Design review of a minibinder against a Weeksellaceae DUF3168 domain-containing protein

Target sequence: MITTFELKTIVYNIVKSSNIKSIINGDVFIDNRLFDSKKSDIVIGSLQVENTVLQPSVVLINIYAPDIQSGTSYLPDSALLNNATKLLIPLVKEIYIEAKKTNLEIEYQRDYKVDGKNEHVSVIRLQTRTINN

Starting binder sequence: SRDFPQRILRAANFLDRHDPAGYARLRKLLDDFLQAQAAGDAGSRRGARDAARLRRRLERTLDAVEPEMRRHE

Modelled complex:
Amino acid sequence: MITTFELKTIVYNIVKSSNIKSIINGDVFIDNRLFDSKKSDIVIGSLQVENTVLQPSVVLINIYAPDIQSGTSYLPDSALLNNATKLLIPLVKEIYIEAKKTNLEIEYQRDYKVDGKNEHVSVIRLQTRTINN
Amino acid sequence: SRDFPQRILRAANFLDRHDPAGYARLRKLLDDFLQAQAAGDAGSRRGARDAARLRRRLERTLDAVEPEMRRHE
């Protein structure tokens, strides 16, 4: 039976070992950023794992970027968010981990503004499945 | 190339999104196969025969689903 932390660790290691720090000025974390971060960070999260024969789950790659000021407006840092997303997509598009009988693939992407902050997030949502033998 | 567990996982992802009834059938078939395989590994000759039969049914299911997956990809 695979755990949520095992799934997050798989994705964390892929992202952490990539060239992502050429794009972000913060770091890659599981679950939580550093308190009050003003940096661009990546946070690996998960949803629940179902304990059926085909254990489905979700891993989220959250790319946080502080907004840029343009005149009197705060706008998403679209270049940073797009560049980070483009770097990571081929690394996580589809992955088979034979030793764990686990498949991960991109389900969808979305972007949103963080409520109450001048910050946007790009999310890569991975659908995972594990054969529970 | 791909091995048998990877084929199952990819088909499960596709069916869960596009054919929930087909997904339910795949889950049941895989569960039955794994139970038969476990019985066969524990020494049951009927379990081993059932596992072989269920593996062939899984393979036929995958063969039927994979062309549909390729059209979507």
């Amino acid at each position: 039976m695979i755990t949520t932390f095992e799934l997050k660790t798989i994705v964390y290691n892929i992202v952490k070992s990539s060239n992502i720090k050429s794009i972000i000025n913060g770091d890659v974390f599981i679950d939580n950023r550093l308190f009050d971060s003003k940096k661009s960070d990546i946070v690996i999260g998960s949803l629940q794992v179902e304990n059926t024969v085909l254990q489905p789950s979700v891993v989220l790659i959250n790319i946080y970027a502080p907004d840029i000021q343009s005149g009197t407006s705060y706008l998403p840092d679209s270049a940073l968010l797009n560049n980070a997303t483009k770097l990571l997509i081929p690394l996580v598009k589809e992955i088979y981990i034979e030793a764990k009988k686990t498949n991960l693939e991109i389900e969808y992407q979305r972007d949103y503004k963080v409520d109450g902050k001048n910050e946007h997030v790009s999310v890569i949502r991975l659908q995972t499945r594990t054969i529970n033998n | 190339s791909r091995d048998f567990p990877q084929r199952i996982l990819r088909a499960a992802n596709f069916l869960d999104r596009h054919d929930p009834a087909g997904y339910a059938r795949l889950r049941k078939l895989l569960d039955d196969f794994l139970q038969a395989q476990a019985a066969g590994d524990a020494g049951s000759r009927r379990g081993a025969r059932d596992a072989a039969r269920l593996r062939r049914r899984l393979e036929r299911t995958l063969d039927a689903v994979e062309p549909e997956m390729r059209r979507h990809e």

Every structure and every effect on binding described here came from computation, not experiment.

1. The first candidate put glutamate in place of Asp31 and tyrosine in place of Phe33 in the binder's second helix. The calculation rated it about level with the starting design, which remained the template. The longer Glu31 rested against target Val53, which aspartate had only grazed, while neither ring at position 33 made a steady contact.

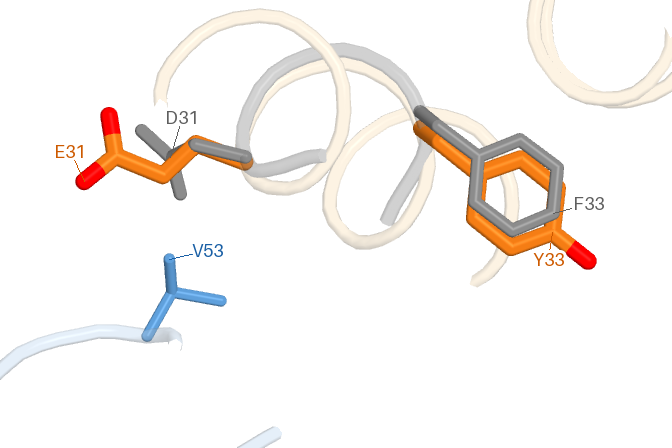
Glutamate in place of Asp31 and tyrosine in place of Phe33 near target Val53, with old side chains gray, new ones orange and target residues blue. Each close-up shows one of several predicted models, with close polar atoms joined by dashes; the text follows the consensus of the predictions, so the two can differ.

2. Arginine in place of Pro5 and tryptophan in place of Asn13, both in the first helix, were disfavored by the calculation. Arg5 gained a salt bridge to target Glu98. Trp13 packed broadly and kept the hydrogen bond to target Glu105, but lost the one to target Arg129. That bond may have mattered more than added surface, though either edit could have been responsible.

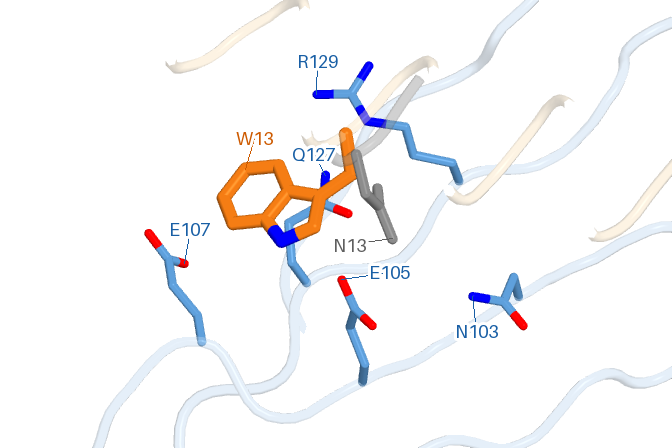
Tryptophan in place of Asn13, with target Glu105, Glu107, Gln127 and Arg129.

3. With glutamate in place of Leu9 and alanine in place of Asn13, the candidate was strongly disfavored. It could not be placed reliably on the target. In the template, Leu9 nestled among target Tyr96, Thr102, Asn103 and Arg129 to Ile131. Burying a charge there was probably costly, and alanine could not supply the hydrogen bonds of Asn13.

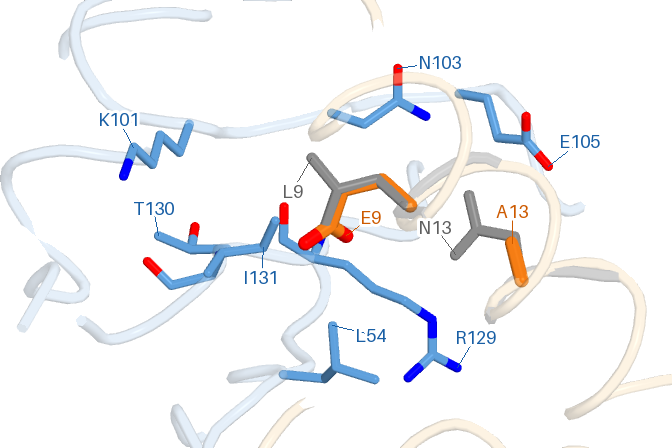
Glutamate in place of Leu9 and alanine in place of Asn13, laid onto the template's pose beside target Glu105, Arg129 and Ile131.

4. The calculation strongly disfavored tyrosine in place of Ala12 together with lysine in place of Asn13. No dependable binding arrangement emerged. Ala12 had sat against target Leu54, perhaps with little room for a ring, and lysine would have brought positive charge near target Arg129.

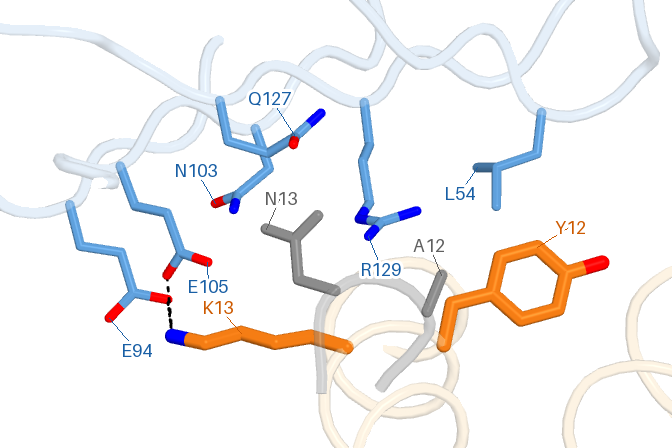
Tyrosine in place of Ala12 and lysine in place of Asn13, with target Leu54, Glu105 and Arg129.

5. Asparagine in place of Asp3, in the binder's opening loop, and tyrosine in place of Arg27, in its second helix, left the ranking about unchanged. Asn3 gained contact with target Tyr96. Tyr27 hydrogen-bonded to the backbone of target Val53 and reached target Thr52, but gave up arginine's contact with target Leu54, so gains and losses may have cancelled.

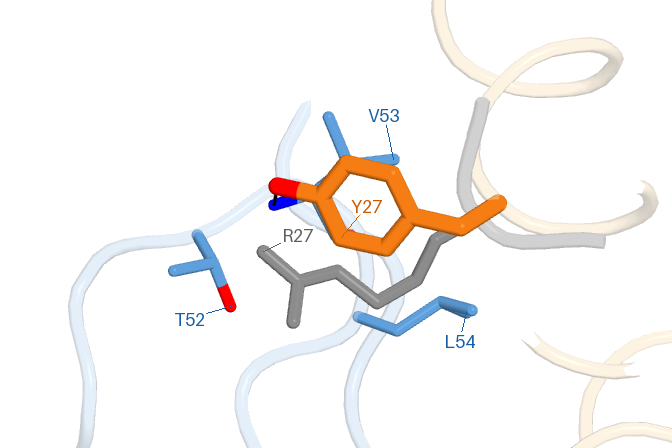
Tyrosine in place of Arg27, with target Thr52, Val53 and Leu54.

6. The calculation was largely indifferent to alanine in place of Arg10. This first-helix position lost its salt bridge to target Glu94, but binder Arg2 took up the same partner, which may have compensated.

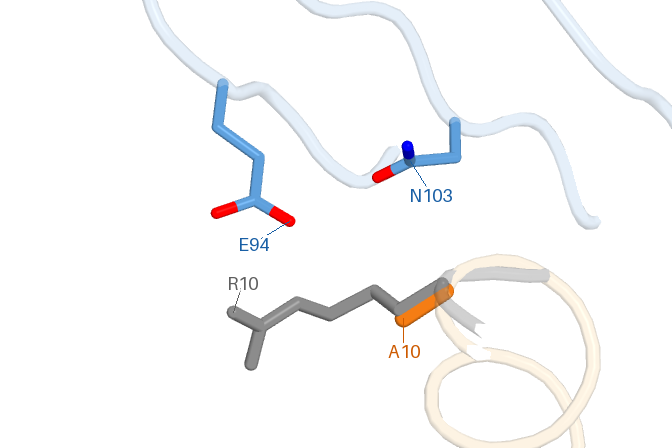
Alanine in place of Arg10, with target Glu94 and Asn103.

7. Glutamate in place of both Arg27 and Asp31 was favored by the calculation, and this candidate became the template. Glu27 kept the packing against target Val53 and Leu54 and added a hydrogen bond to target Thr52, whose hydroxyl suits a carboxylate. Glu31 only brushed target Val53. Position 27 was therefore the likelier source of the gain, although it was not edited alone.

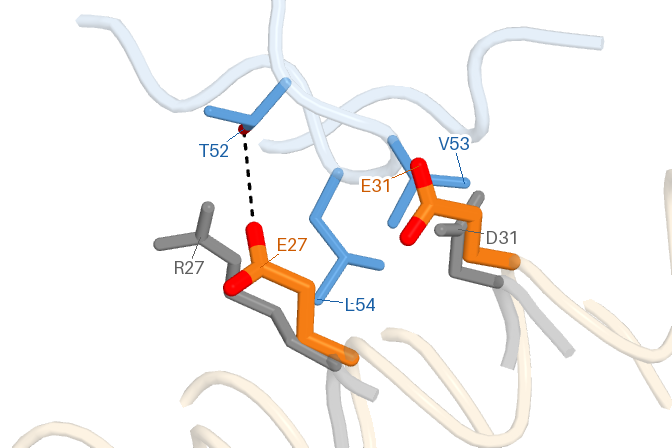
Glutamate in place of Arg27 and Asp31, with target Thr52, Val53 and Leu54.

8. A candidate carrying glutamate in place of Asn13 and tyrosine in place of Leu30 was strongly disfavored. Glu13 formed a salt bridge with target Arg129, but its charge lay close to target Glu105, a former hydrogen-bond partner. On the second helix, Tyr30 lost leucine's contact with target Val53, and binder Ala12 and Tyr23 came away from target Leu54. Repulsion and added bulk were both plausible causes.

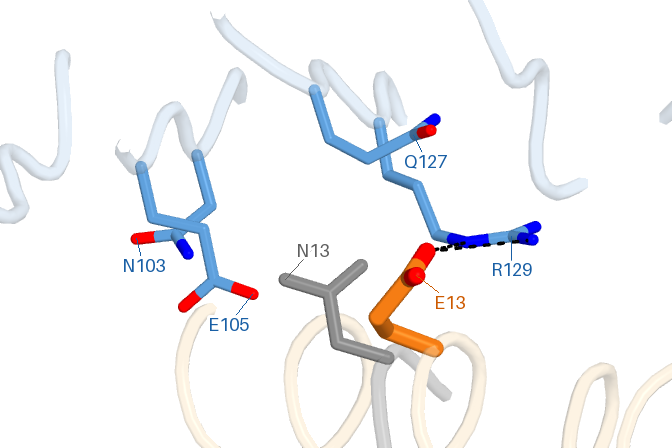
Glutamate in place of Asn13, with target Glu105, Gln127 and Arg129.

9. Methionine in place of Gln6 and serine in place of Gln37 made little difference to the calculation. Met6 lay against target Tyr96 as glutamine had, and Ser37 gave up only a glancing contact with target Asn133.

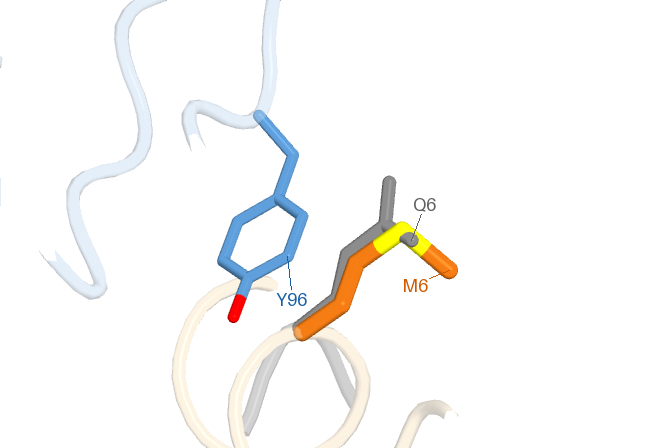
Methionine in place of Gln6, with target Tyr96.

10. The calculation favored proline in place of Asp3, and the edit joined the template. Aspartate had made no lasting contact, whereas Pro3 settled against target Tyr96, and binder Pro5 gained packing against target Lys101. Proline's ring pairs well with aromatic side chains, and its rigidity may also have steadied the loop.

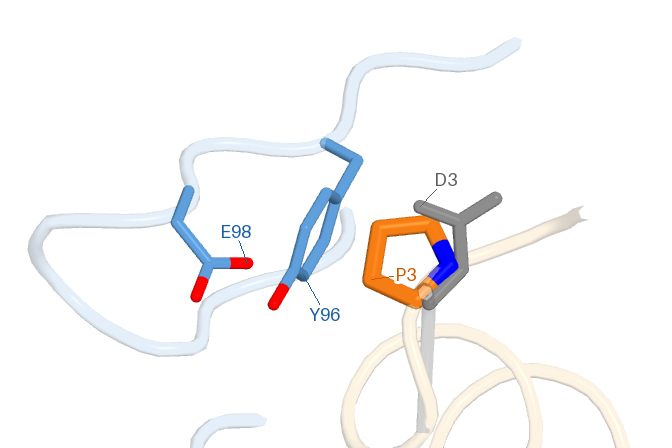
Proline in place of Asp3, with target Tyr96 and Glu98.

11. Alanine in place of Tyr23, combined with aspartate in place of Glu31, was disfavored. The second helix lost tyrosine's packing against target Leu54 and its hydrogen bond to target Arg129, while position 31 stayed marginal. Removing the ring was the likelier cause, and new polar contacts from binder Arg2 and Gln6 apparently did not make up for it.

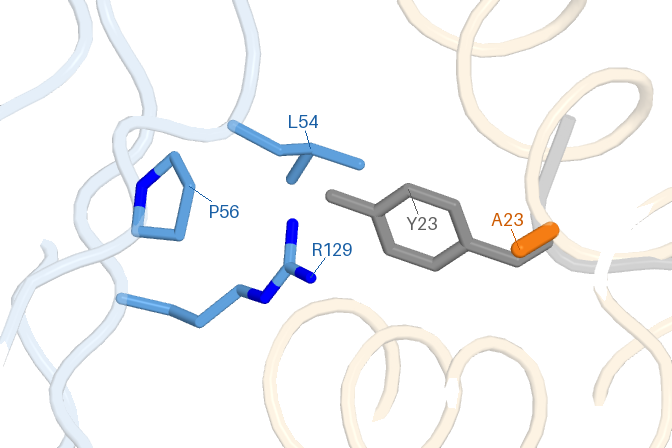
Alanine in place of Tyr23, with target Leu54, Pro56 and Arg129.

12. Serine in place of Pro3 and leucine in place of Tyr23 were disfavored by the calculation. Ser3 exchanged proline's packing for hydrogen bonds to target Tyr96 and Glu98. Leu23 scarcely reached target Leu54 and Arg129 and had no hydroxyl to bond with the latter. Lost packing at either position could have explained the result.

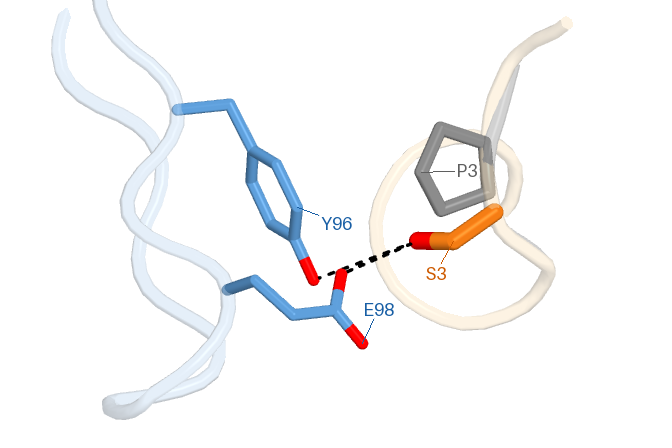
Serine in place of Pro3, with target Tyr96 and Glu98.

13. Glutamate in place of Leu9, paired with phenylalanine in place of Glu31, was strongly disfavored. The modelled binder found no reliable position on the target. Because Glu31 had been peripheral and candidate 3 had behaved similarly, the charge at position 9 was the probable cause.

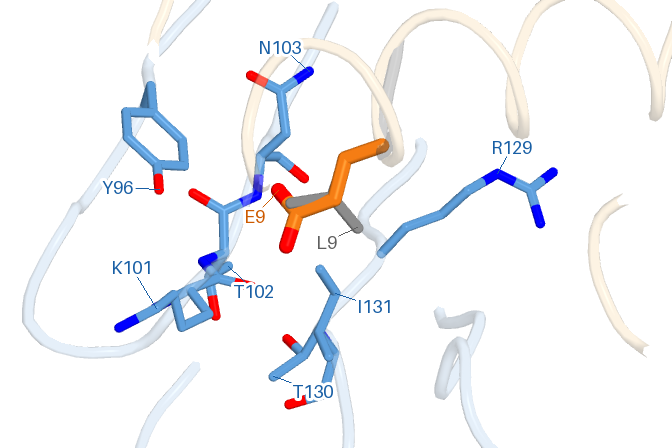
Glutamate in place of Leu9, laid onto the template's pose among target Tyr96, Thr102, Asn103 and Ile131.

14. The calculation disfavored methionine in place of Pro5. Met5 kept the contact with target Lys101 and reached target Ile131, which binder Ile8 lost. These contacts did not clearly explain the result, but proline may have helped shape the start of the first helix.

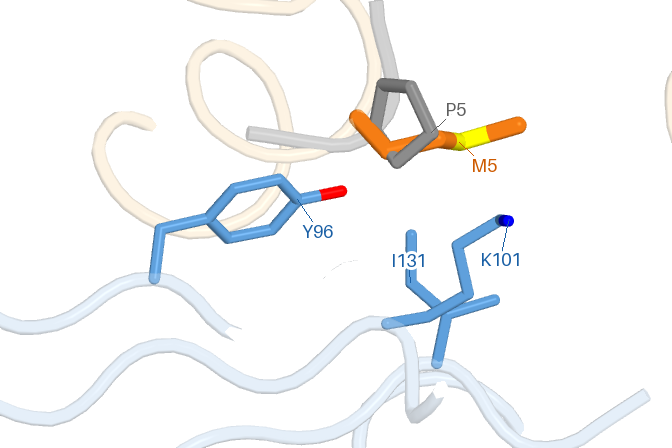
Methionine in place of Pro5, with target Tyr96, Lys101 and Ile131.

15. Leucine in place of Tyr23 with valine in place of Leu30 was favored, and both edits entered the template. Leu23 only grazed target Arg129, and Val30 kept target Leu54 while losing target Val53 and Ile131. Elsewhere, binder Arg2 and Gln6 gained polar contacts with target Glu94, and binder Pro5 met target Tyr96. The smaller side chains may have let the binder settle differently. Leu23 had also appeared in the disfavored candidate 12, so it could not be credited alone.

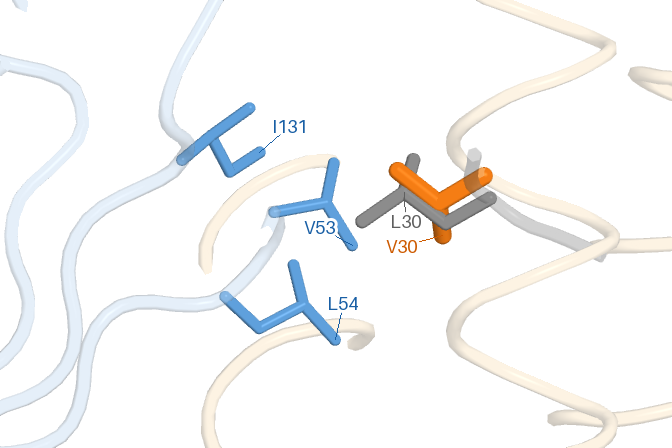
Valine in place of Leu30, with target Val53, Leu54 and Ile131.

16. With alanine in place of Pro5 and phenylalanine in place of Ala12, the candidate was strongly disfavored by the calculation. Ala5 retained little of proline's packing against target Tyr96 and Lys101. Phe12 added contact with target Leu54 while binder Ile8 lost it, suggesting that the ring displaced existing packing.

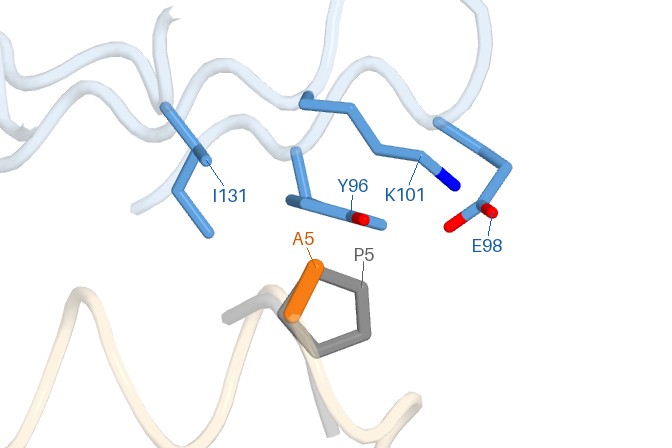
Alanine in place of Pro5, with target Tyr96, Lys101 and Ile131.

17. The calculation strongly disfavored tryptophan in place of Ala12 with serine in place of Asn13. Ser13 hydrogen-bonded to target Glu105 and Arg129, and Trp12 spread across target Leu54 to Pro56. However, binder Arg2 and Gln6 lost their bonds to target Glu94, and binder Pro5 left target Tyr96. The large ring may have tilted the helix away from those partners.

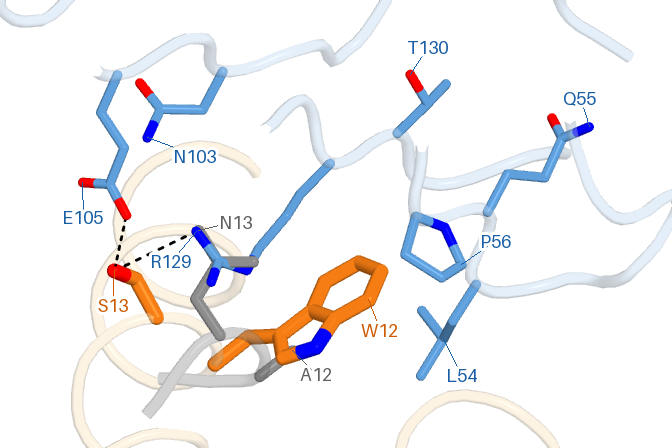
Tryptophan in place of Ala12 and serine in place of Asn13, with target Leu54, Pro56, Glu105 and Arg129.

18. Phenylalanine in place of Leu9 and isoleucine in place of Ala12 were strongly disfavored. The predicted complex was too uncertain to assign contacts. Both original residues had lain against target Arg129, and both replacements were nonpolar but larger, so crowding was a reasonable inference.

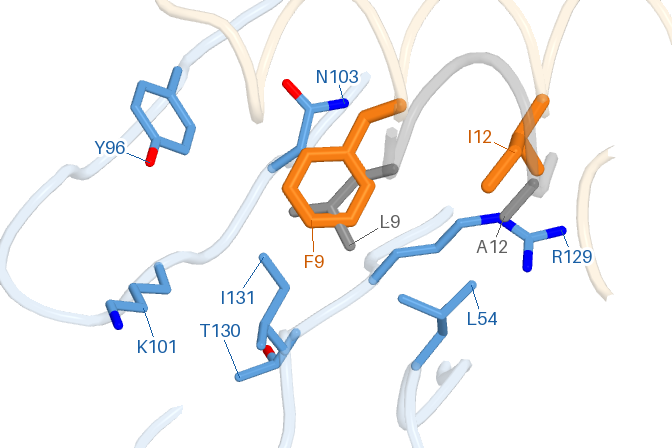
Phenylalanine in place of Leu9 and isoleucine in place of Ala12, laid onto the template's pose near target Leu54, Arg129 and Ile131.

Candidate 15 was the best overall, and the calculation strongly favored it over the starting design. It carried forward Pro3, Leu23, Glu27, Val30 and Glu31, and its interface was predicted with confidence.

Final binder sequence: SRPFPQRILRAANFLDRHDPAGLARLEKLVEDFLQAQAAGDAGSRRGARDAARLRRRLERTLDAVEPEMRRHE

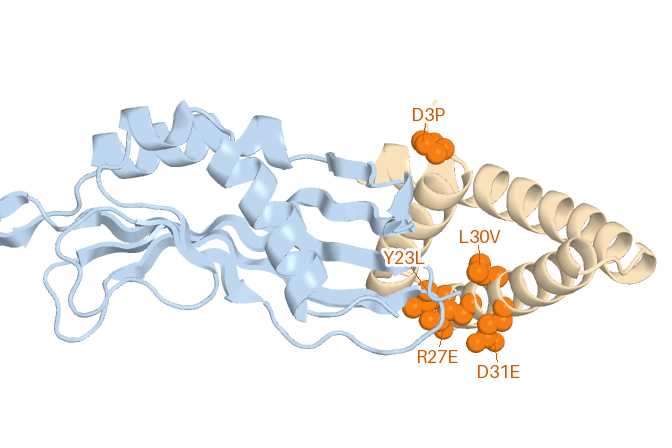
The final complex, with the target pale blue, the binder pale orange and side chains that differ from the start as orange spheres.

The predictions favored a close-fitting first helix against the target's strands. Its core was leucine at binder position 9, alanine at 12 and a compact, neutral asparagine at 13, all meeting target Arg129, which also formed a salt bridge with binder Asp16. Prolines were preferred at binder positions 3 and 5, against target Tyr96 and Lys101, and each preference was supported by a single edit. On the second helix, the favored combination set Glu27, Val30 and Glu31 over target Val53 and Leu54, with leucine at position 23. Binder positions 6, 10, 33 and 37 tolerated the replacements tried.

The predictions argued against charge or an aromatic ring at binder position 9, bulk at 12, replacement of Asn13, alanine at 23 and tyrosine at 30, although all of these warnings came from paired edits. Overall, they favored modest side chains that preserved the fit over larger ones that covered more of the target.